# Tuning a nanobody against 5-hydroxyisourate hydrolase

5-Hydroxyisourate hydrolase is an enzyme in the pathway that breaks down uric acid. The site considered here spanned several strands and their neighboring loops, mixing exposed hydrophobic side chains with charged residues and the chain's C-terminal tail.

Target sequence: MNDLRSPITTHVLDTALGCPAAGVPVTLYSVSGVDLDAGEPTWELLGKGTTNADGRVTDLIKPGSLSAGVHRIRFDTAVYFEQVETPEFFYPWAEIVFLVSETSAHYHVPLLLNPFGYSTYRGS

Starting nanobody: EVQLVESGGRLVRTGGSLRLSCAASGDTDSIVFMGWFRQAPGKEREVVAEIFAINGRAWHADFVKGRFTISRDNAKNTVYLQMNSLKPEDTAVYYCAAVTLTPFNVPSEHWGQGTQVTVSS

Here is the predicted structure of the unmutated complex.
């Protein structure tokens, strides 16, 4: 059986402890419109997940459900830092906004996380 | 820039053992972690094992746990995958990958060309 994965995936790595970041709640949104009164996007919830023991979420949305446009992925990083008992951290959560232009493509959006910094990139 | 070169893939019989090597060159001090991935024909690429540069901590996928071991040498320029008790379903192209993070927090992802492992019955 060919196990098709979510067209949007992530991998959270704890670069301070040197391990995958397991137990990070992840939420994915897409732009559904613009609030003309506020001049801001409105967001539609597409999916939720929690990072597994390898720090990955592979079932965020169903295969074939990817739409083009602006997306936002949210990582509830405070949940993680409290779970691993980090004494001090800067980020209650992290959000990364990215573009989807090809609905047949795969988008891997990892987070390299430490208590006072993070980086992201488009992975494979 | 980091370059990765895999070696060691070959034909082995079921139950056999094989050791893959991944030599890293270039800006190797920026490597955060390295891993082995594999891709069988008609299947998506999957993570096999990972190792962190800072502490040598390793993680192995459940489907290889107890059979495969990732390790890194003392110079930390070469990562190995020791594969024991090989099965026909382990047949795949095995890729070495690394994620780097520069002092300016610029991440990048690097992949080797792959090495073929074939397990015959």
């Amino acid at each position: 059986m060919n196990d098709l994965r979510s067209p949007i995936t992530t991998h959270v790595l704890d670069t301070a402890l040197g391990c995958p970041a397991a137990g990070v709640p992840v939420t994915l949104y897409s732009v559904s419109g613009v609030d003309l009164d506020a001049g801001e996007p409105t967001w539609e919830l597409l999916g939720k997940g929690t990072t597994n023991a390898d720090g990955r979420v592979t079932d965020l949305i169903k295969p074939g459900s990817l739409s083009a446009g602006v997306h936002r992925i949210r990582f509830d990083t405070a949940v993680y830092f409290e779970q691993v008992e980090t004494p001090e951290f800067f980020y209650p959560w992290a959000e990364i906004v990215f573009l989807v232009s090809e609905t047949s493509a795969h988008y891997h959006v990892p987070l390299l996380l430490n208590p006072f910094g993070y980086s992201t990139y488009r992975g494979s | 820039e980091v370059q990765l070169v895999e070696s060691g893939g070959r034909l082995v019989r079921t139950g056999g053992s094989l050791r893959l090597s991944c030599a890293a060159s270039g800006d190797t001090d920026s490597i955060v972690f390295m891993g082995w991935f594999r891709q069988a024909p008609g299947k998506e690429r999957e993570v096999v094992a990972e190792i962190f540069a800072i502490n040598g901590r390793a993680w192995h996928a459940d489907f290889v746990k107890g059979r495969f071991t990732i390790s890194r040498d003392n110079a930390k320029n070469t990562v190995y995958l020791q594969m024991n008790s090989l099965k026909p379903e382990d047949t795949a192209v095995y890729y070495c990958a690394a994620v780097t993070l520069t002092p300016f927090n610029v991440p990048s992802e690097h992949w080797g060309q792959g090495t073929q492992v074939t397990v015959s019955s």

Every structure and every verdict on binding below came from computation, with no experimental measurement. Residues are numbered sequentially along each chain rather than by an antibody scheme. Each variant was made from the best design so far, called the baseline.

## P107A

Pro107, in the nanobody's CDR3, rested against the target's Ser119 and Tyr121. With alanine there, predicted affinity was higher, and P107A joined the baseline.

Ala107 kept only the Tyr121 contact, and the binder's Trp111 stopped packing against target Ser124. However, the binder's Asn105 and Glu109 gained hydrogen bonds to target Ser119 and Tyr121, respectively. Removing the rigid proline ring may have let these neighbors settle into better positions.

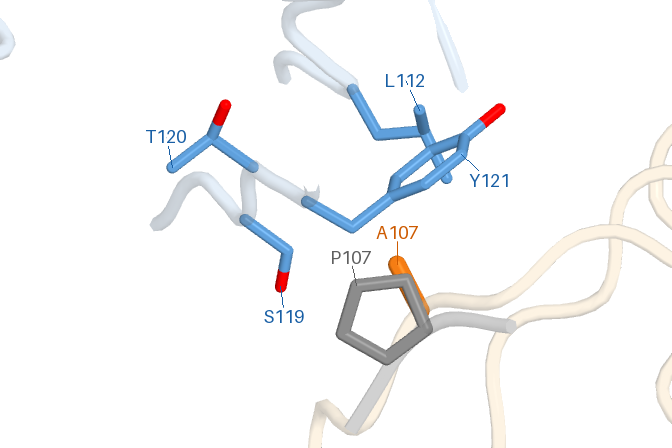
P107A, with the old side chain in gray, the new one in orange, and target residues including Ser119 and Tyr121 in blue. Throughout, dashed lines are the polar contacts of just the one model drawn; the discussion ignores those that don't recur across predictions.

## N55I

Asn55 in CDR2 hydrogen-bonded to the target backbone at Leu17 and Gly18. Isoleucine was predicted to bind worse, so asparagine stayed. Ile55 lay against target Gly18 and Cys19, and the binder's Ala107 reached target Leu112, but this packing apparently could not repay the lost hydrogen bonds.

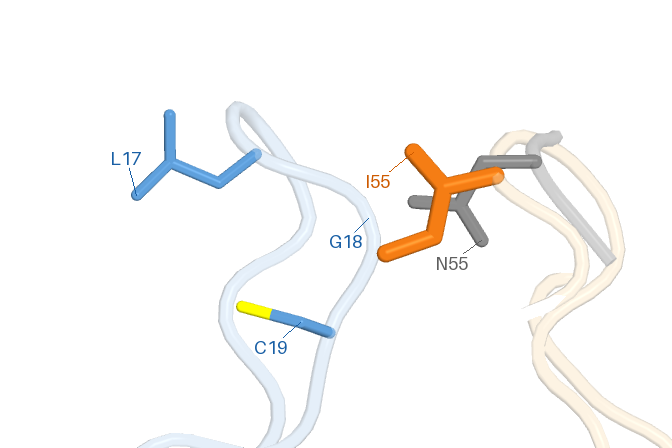
N55I beside target Leu17, Gly18 and Cys19.

## A53P

The binder's Ala53, also in CDR2, had no lasting contact with the target. Computed binding went up with proline, and the mutation was carried forward. Pro53 made no steady contact either, so the contacts did not explain the gain. Proline restricts backbone motion and may have steadied the loop.

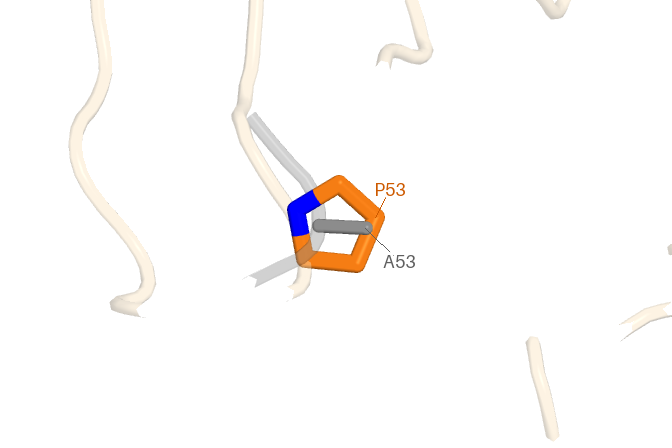
A53P, with no target residue near enough to draw.

## E50L

Glu50 in CDR2 formed a salt bridge with target Arg56 while sitting near the like-charged target Asp54. Leucine was far inferior by the score and was dropped. The variant could not be placed reliably on the target, suggesting that the salt bridge mattered more than any relief from repulsion.

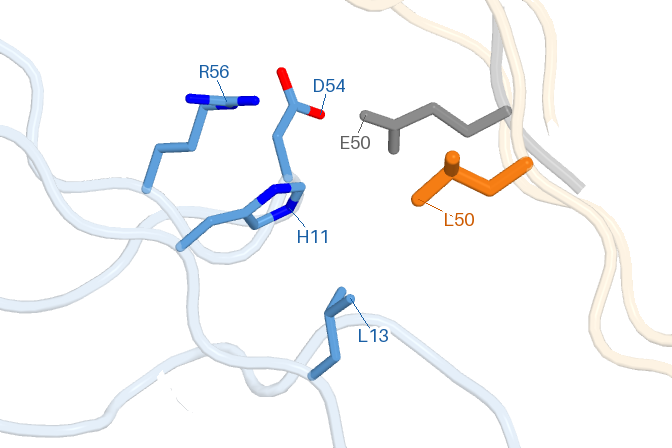
E50L with target His11, Leu13, Asp54 and Arg56.

## W59N

The CDR2 residue Trp59 leaned on target Asp54. Changing it to asparagine lowered predicted affinity, and the baseline held. Asn59 only grazed the target's Pro20, Ala53 and Asp54, probably because it was too small to replace the broad indole ring.

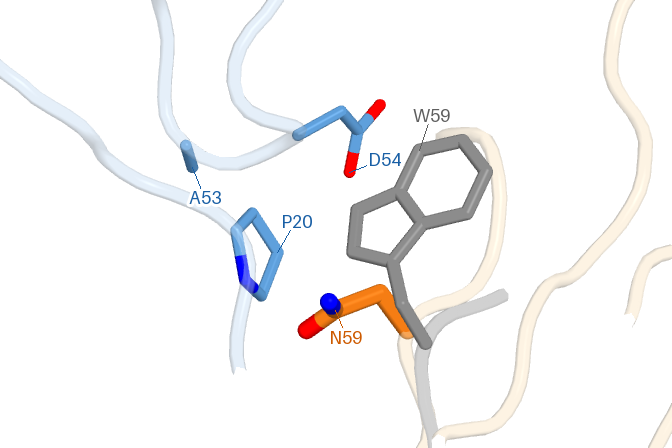
W59N near target Pro20, Ala53 and Asp54.

## F33L

Phe33 in CDR1 touched the target's His11 and Leu13. Leucine was predicted to improve binding and entered the baseline.

Leu33 kept only the Leu13 contact, while the binder's framework residue Glu44 gained one with target Leu4. A smaller aliphatic side chain may have fitted this spot more comfortably than a ring, letting the nanobody seat differently.

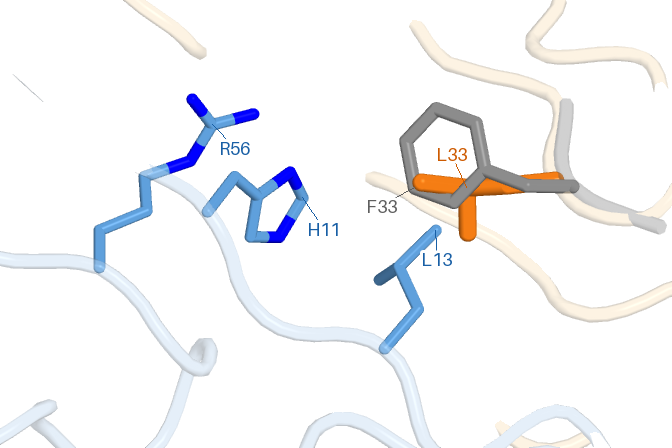
F33L alongside target His11, Leu13 and Arg56.

## F52M

Phe52 in CDR2 covered a target patch made of Leu13, Gly18, Cys19 and Pro20. Computed binding went down with methionine, which was not kept.

Met52 no longer reached Pro20, although the binder's Trp59 picked up that contact. The binder's Asn55 and Glu44 also lost hydrogen bonds to the target backbone at Leu17 and Arg5. A flexible chain seemed a poor substitute for a flat ring here.

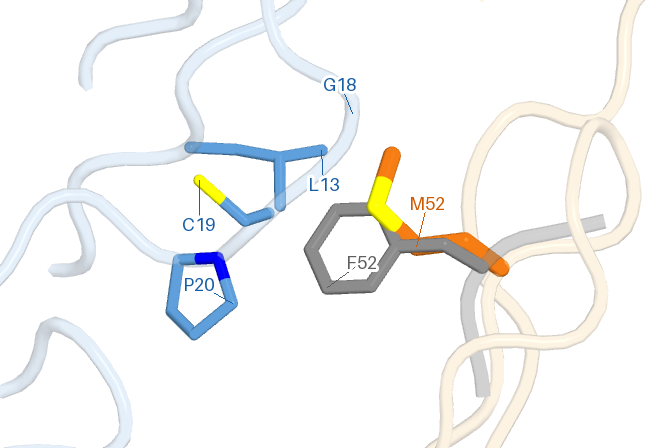
F52M against target Leu13, Gly18, Cys19 and Pro20.

## F52L

This variant replaced Phe52, over the same patch, with leucine. Predicted affinity was far lower, and phenylalanine remained.

Again the contact with target Pro20 passed to the binder's Trp59, and Asn55 lost its bond to target Leu17. The binder's Leu33 also came away from target Leu13. Hydrophobicity alone was apparently insufficient, and shorter, branched leucine may have matched the surface even less well than methionine.

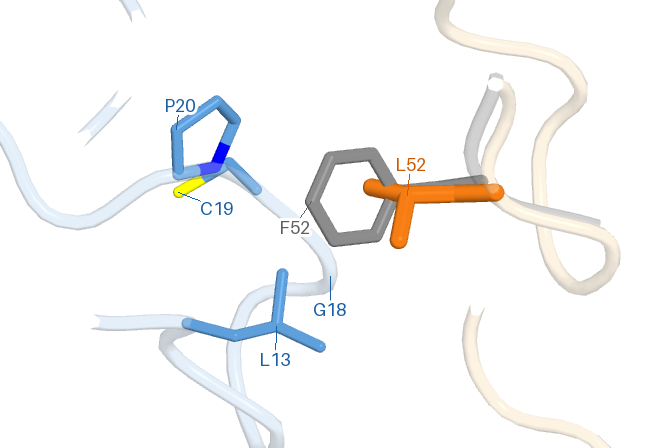
F52L against target Leu13, Gly18, Cys19 and Pro20.

## S108Y

Ser108 in CDR3 only brushed target Tyr121. Tyrosine was predicted to impair binding severely and was set aside. No trustworthy arrangement of the complex emerged, leaving no contacts to interpret, though the loop may have lacked room for a large side chain.

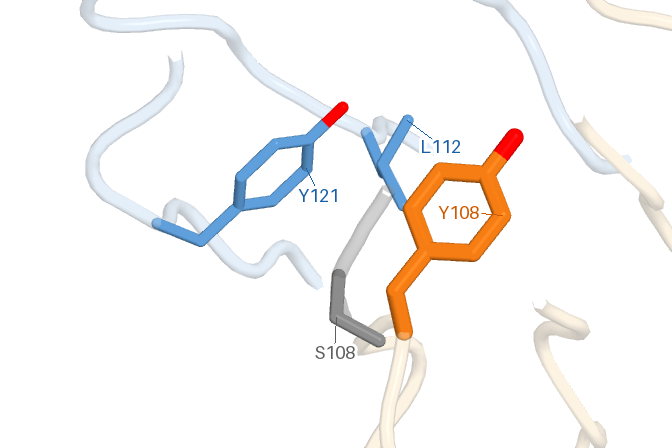
S108Y near target Leu112 and Tyr121.

## N105V

Asn105 in CDR3 hydrogen-bonded to the backbone of target Tyr118, while its own backbone bonded to target Ser119. With valine, computed binding fell sharply, so the baseline stood. Val105 made only glancing contact with both residues. Its side chain cannot form hydrogen bonds, and losing that anchor probably loosened the backbone interaction too.

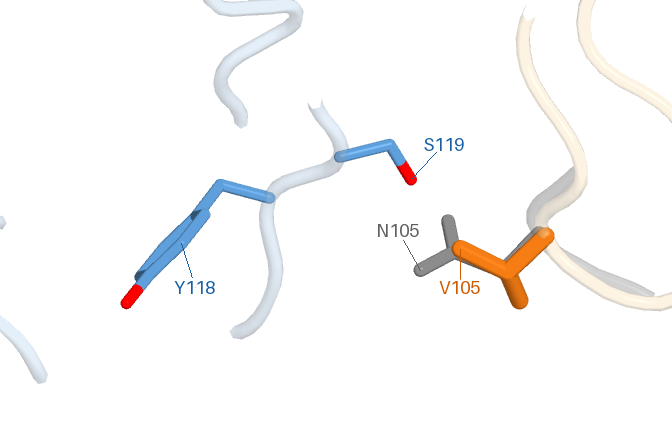
N105V beside target Tyr118 and Ser119.

## D29L

Asp29 in CDR1 had no stable partner on the target. Leucine left predicted affinity about the same and was not adopted. Leu29 found no partner either, consistent with a position outside the interface.

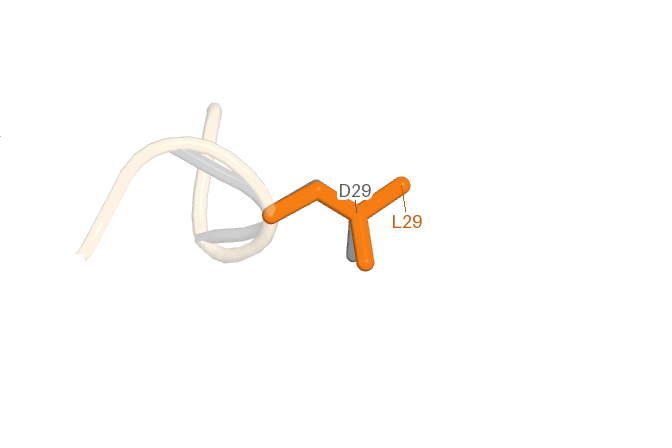
D29L, with no target residue close enough to show.

## W59H

Here histidine replaced the binder's Trp59, which lay against target Asp54. The variant was inferior by the score, and tryptophan stayed. His59 touched target Pro20 instead, and the binder's Glu50 was no longer close to target Asp54. As with asparagine, the smaller side chain seemed unable to supply tryptophan's coverage.

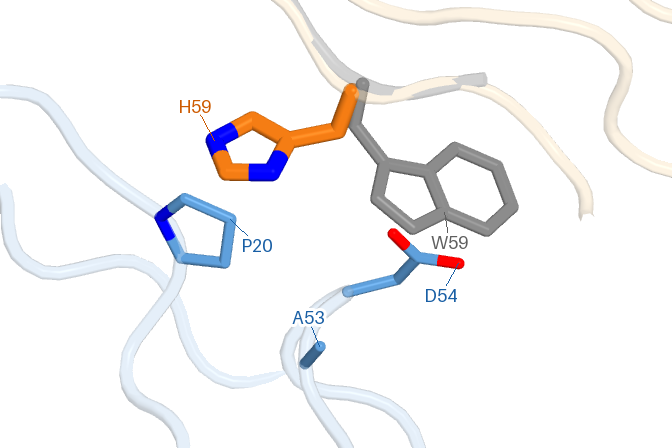
W59H near target Pro20, Ala53 and Asp54.

## S108I

The binder's Ser108, with its light touch on target Tyr121, was changed to isoleucine. This variant was predicted to bind much worse and was discarded.

Ile108 made no steady target contact. The binder's Trp111 regained packing against target Ser124, but its Val99 lost target Leu112, and its Glu44 lost both target Leu4 and the hydrogen bond to the backbone of target Arg5. Together with S108Y, this suggested that bulk here disturbed CDR3 and shifted the wider interface.

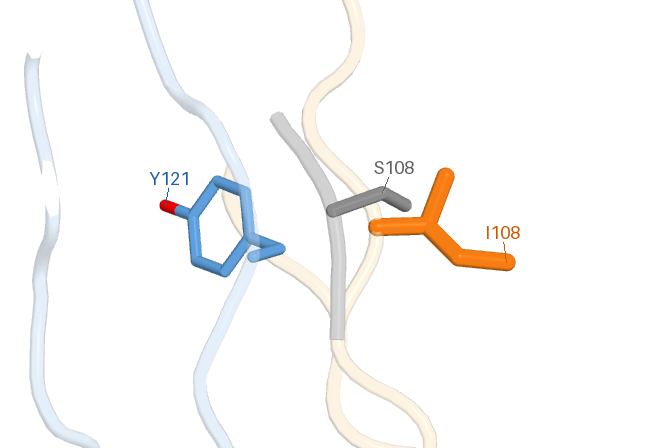
S108I next to target Tyr121.

## F52R

Arginine took the place of the binder's Phe52, which spanned target Leu13 and Gly18 through Pro20. Computed binding dropped steeply, leaving the baseline unchanged. The bound position became uncertain, plausibly because burying a charge against this largely nonpolar patch was costly.

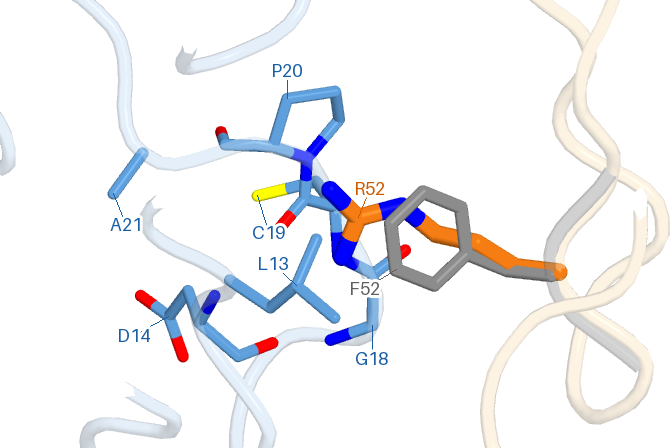
F52R laid onto the earlier design's pose, with target residues including Leu13, Gly18, Cys19 and Pro20.

## E109L

Glu109 in CDR3 hydrogen-bonded to the target's Tyr121 and Ser124, including the latter's backbone, and lay against Tyr121 and Gly123. Predicted affinity was much lower with leucine, so glutamate was retained.

Leu109 kept only the packing against Tyr121, and the binder's Glu44 lost contacts with target Leu4 and Arg5. The target's tail likely needed a polar partner to hold it.

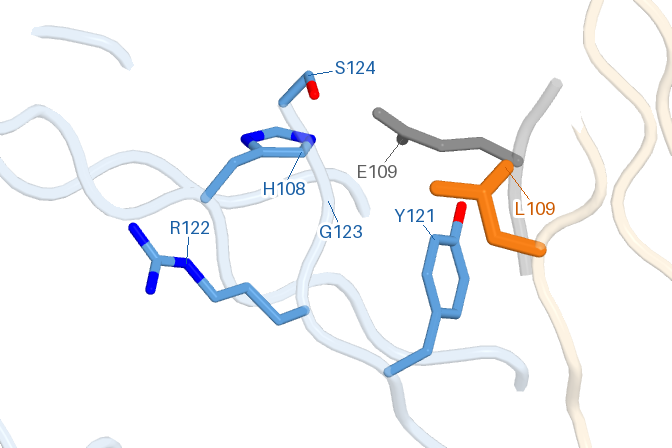
E109L with target residues including Tyr121, Gly123 and Ser124.

## L33Y

The binder's Leu33, in contact with target Leu13, became tyrosine. The mutation was predicted to impair binding and was not kept.

Tyr33 touched target His11 and Leu13 and hydrogen-bonded to target Arg56, while the binder's Glu44 lost its bond to the backbone of target Arg5. Both aromatics tried here made more local contacts than leucine yet ranked below it, perhaps because their bulk compromised the fit elsewhere.

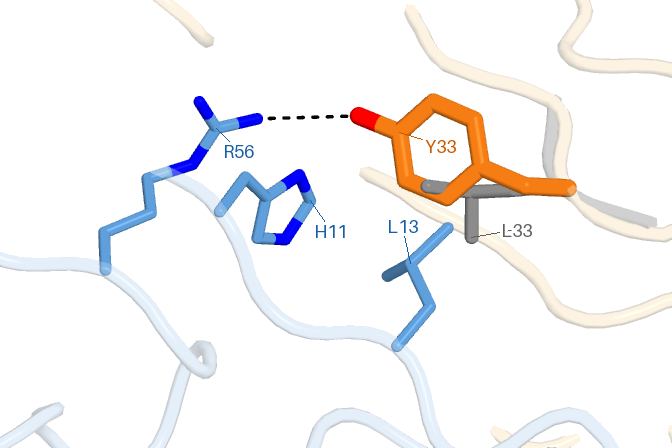
L33Y alongside target His11, Leu13 and Arg56.

## F104Y

Phe104 in CDR3 made no persistent target contact. Computed binding was essentially unchanged with tyrosine, and phenylalanine stayed. The added hydroxyl found no steady target partner. The binder's Glu44 again lost its bond to the backbone of target Arg5, suggesting that this bond alone mattered little.

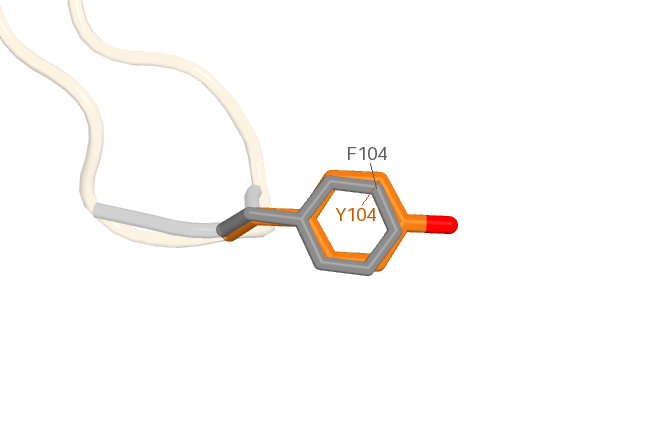
F104Y, with no target residue within drawing range.

## The final design

The best design was P107A + A53P + F33L. It was predicted to bind far better than the start, with a confidently modelled interface.

Final sequence: EVQLVESGGRLVRTGGSLRLSCAASGDTDSIVLMGWFRQAPGKEREVVAEIFPINGRAWHADFVKGRFTISRDNAKNTVYLQMNSLKPEDTAVYYCAAVTLTPFNVASEHWGQGTQVTVSS

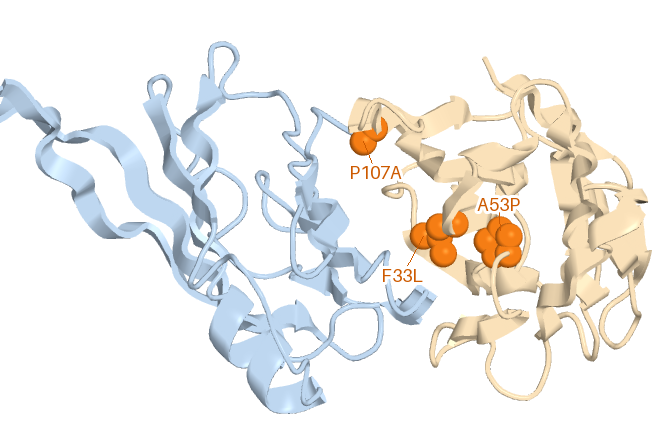
The final complex, with the target in pale blue, the binder in pale orange and the side chains of P107A + A53P + F33L as orange spheres.

## What this target wants from a binder

In CDR2, the predictions favored aromatic Phe52 over the target patch around Leu13 and Pro20, and large Trp59 against target Asp54. They also favored specific polar partners: Glu50 for target Arg56, Asn55 for the target backbone at Leu17 and Gly18, and, in CDR3, Asn105 for target Tyr118 and Ser119 and Glu109 for the target's tail.

Around those anchors, the preferred binder residues were compact: leucine at 33, proline at 53, alanine at 107 and serine at 108. The single mutations at 29 and 104 made little difference. The predictions argued against making the polar anchors hydrophobic, replacing the ring at 52 with an aliphatic or charged chain, shrinking 59, or adding bulk at 33 or 108.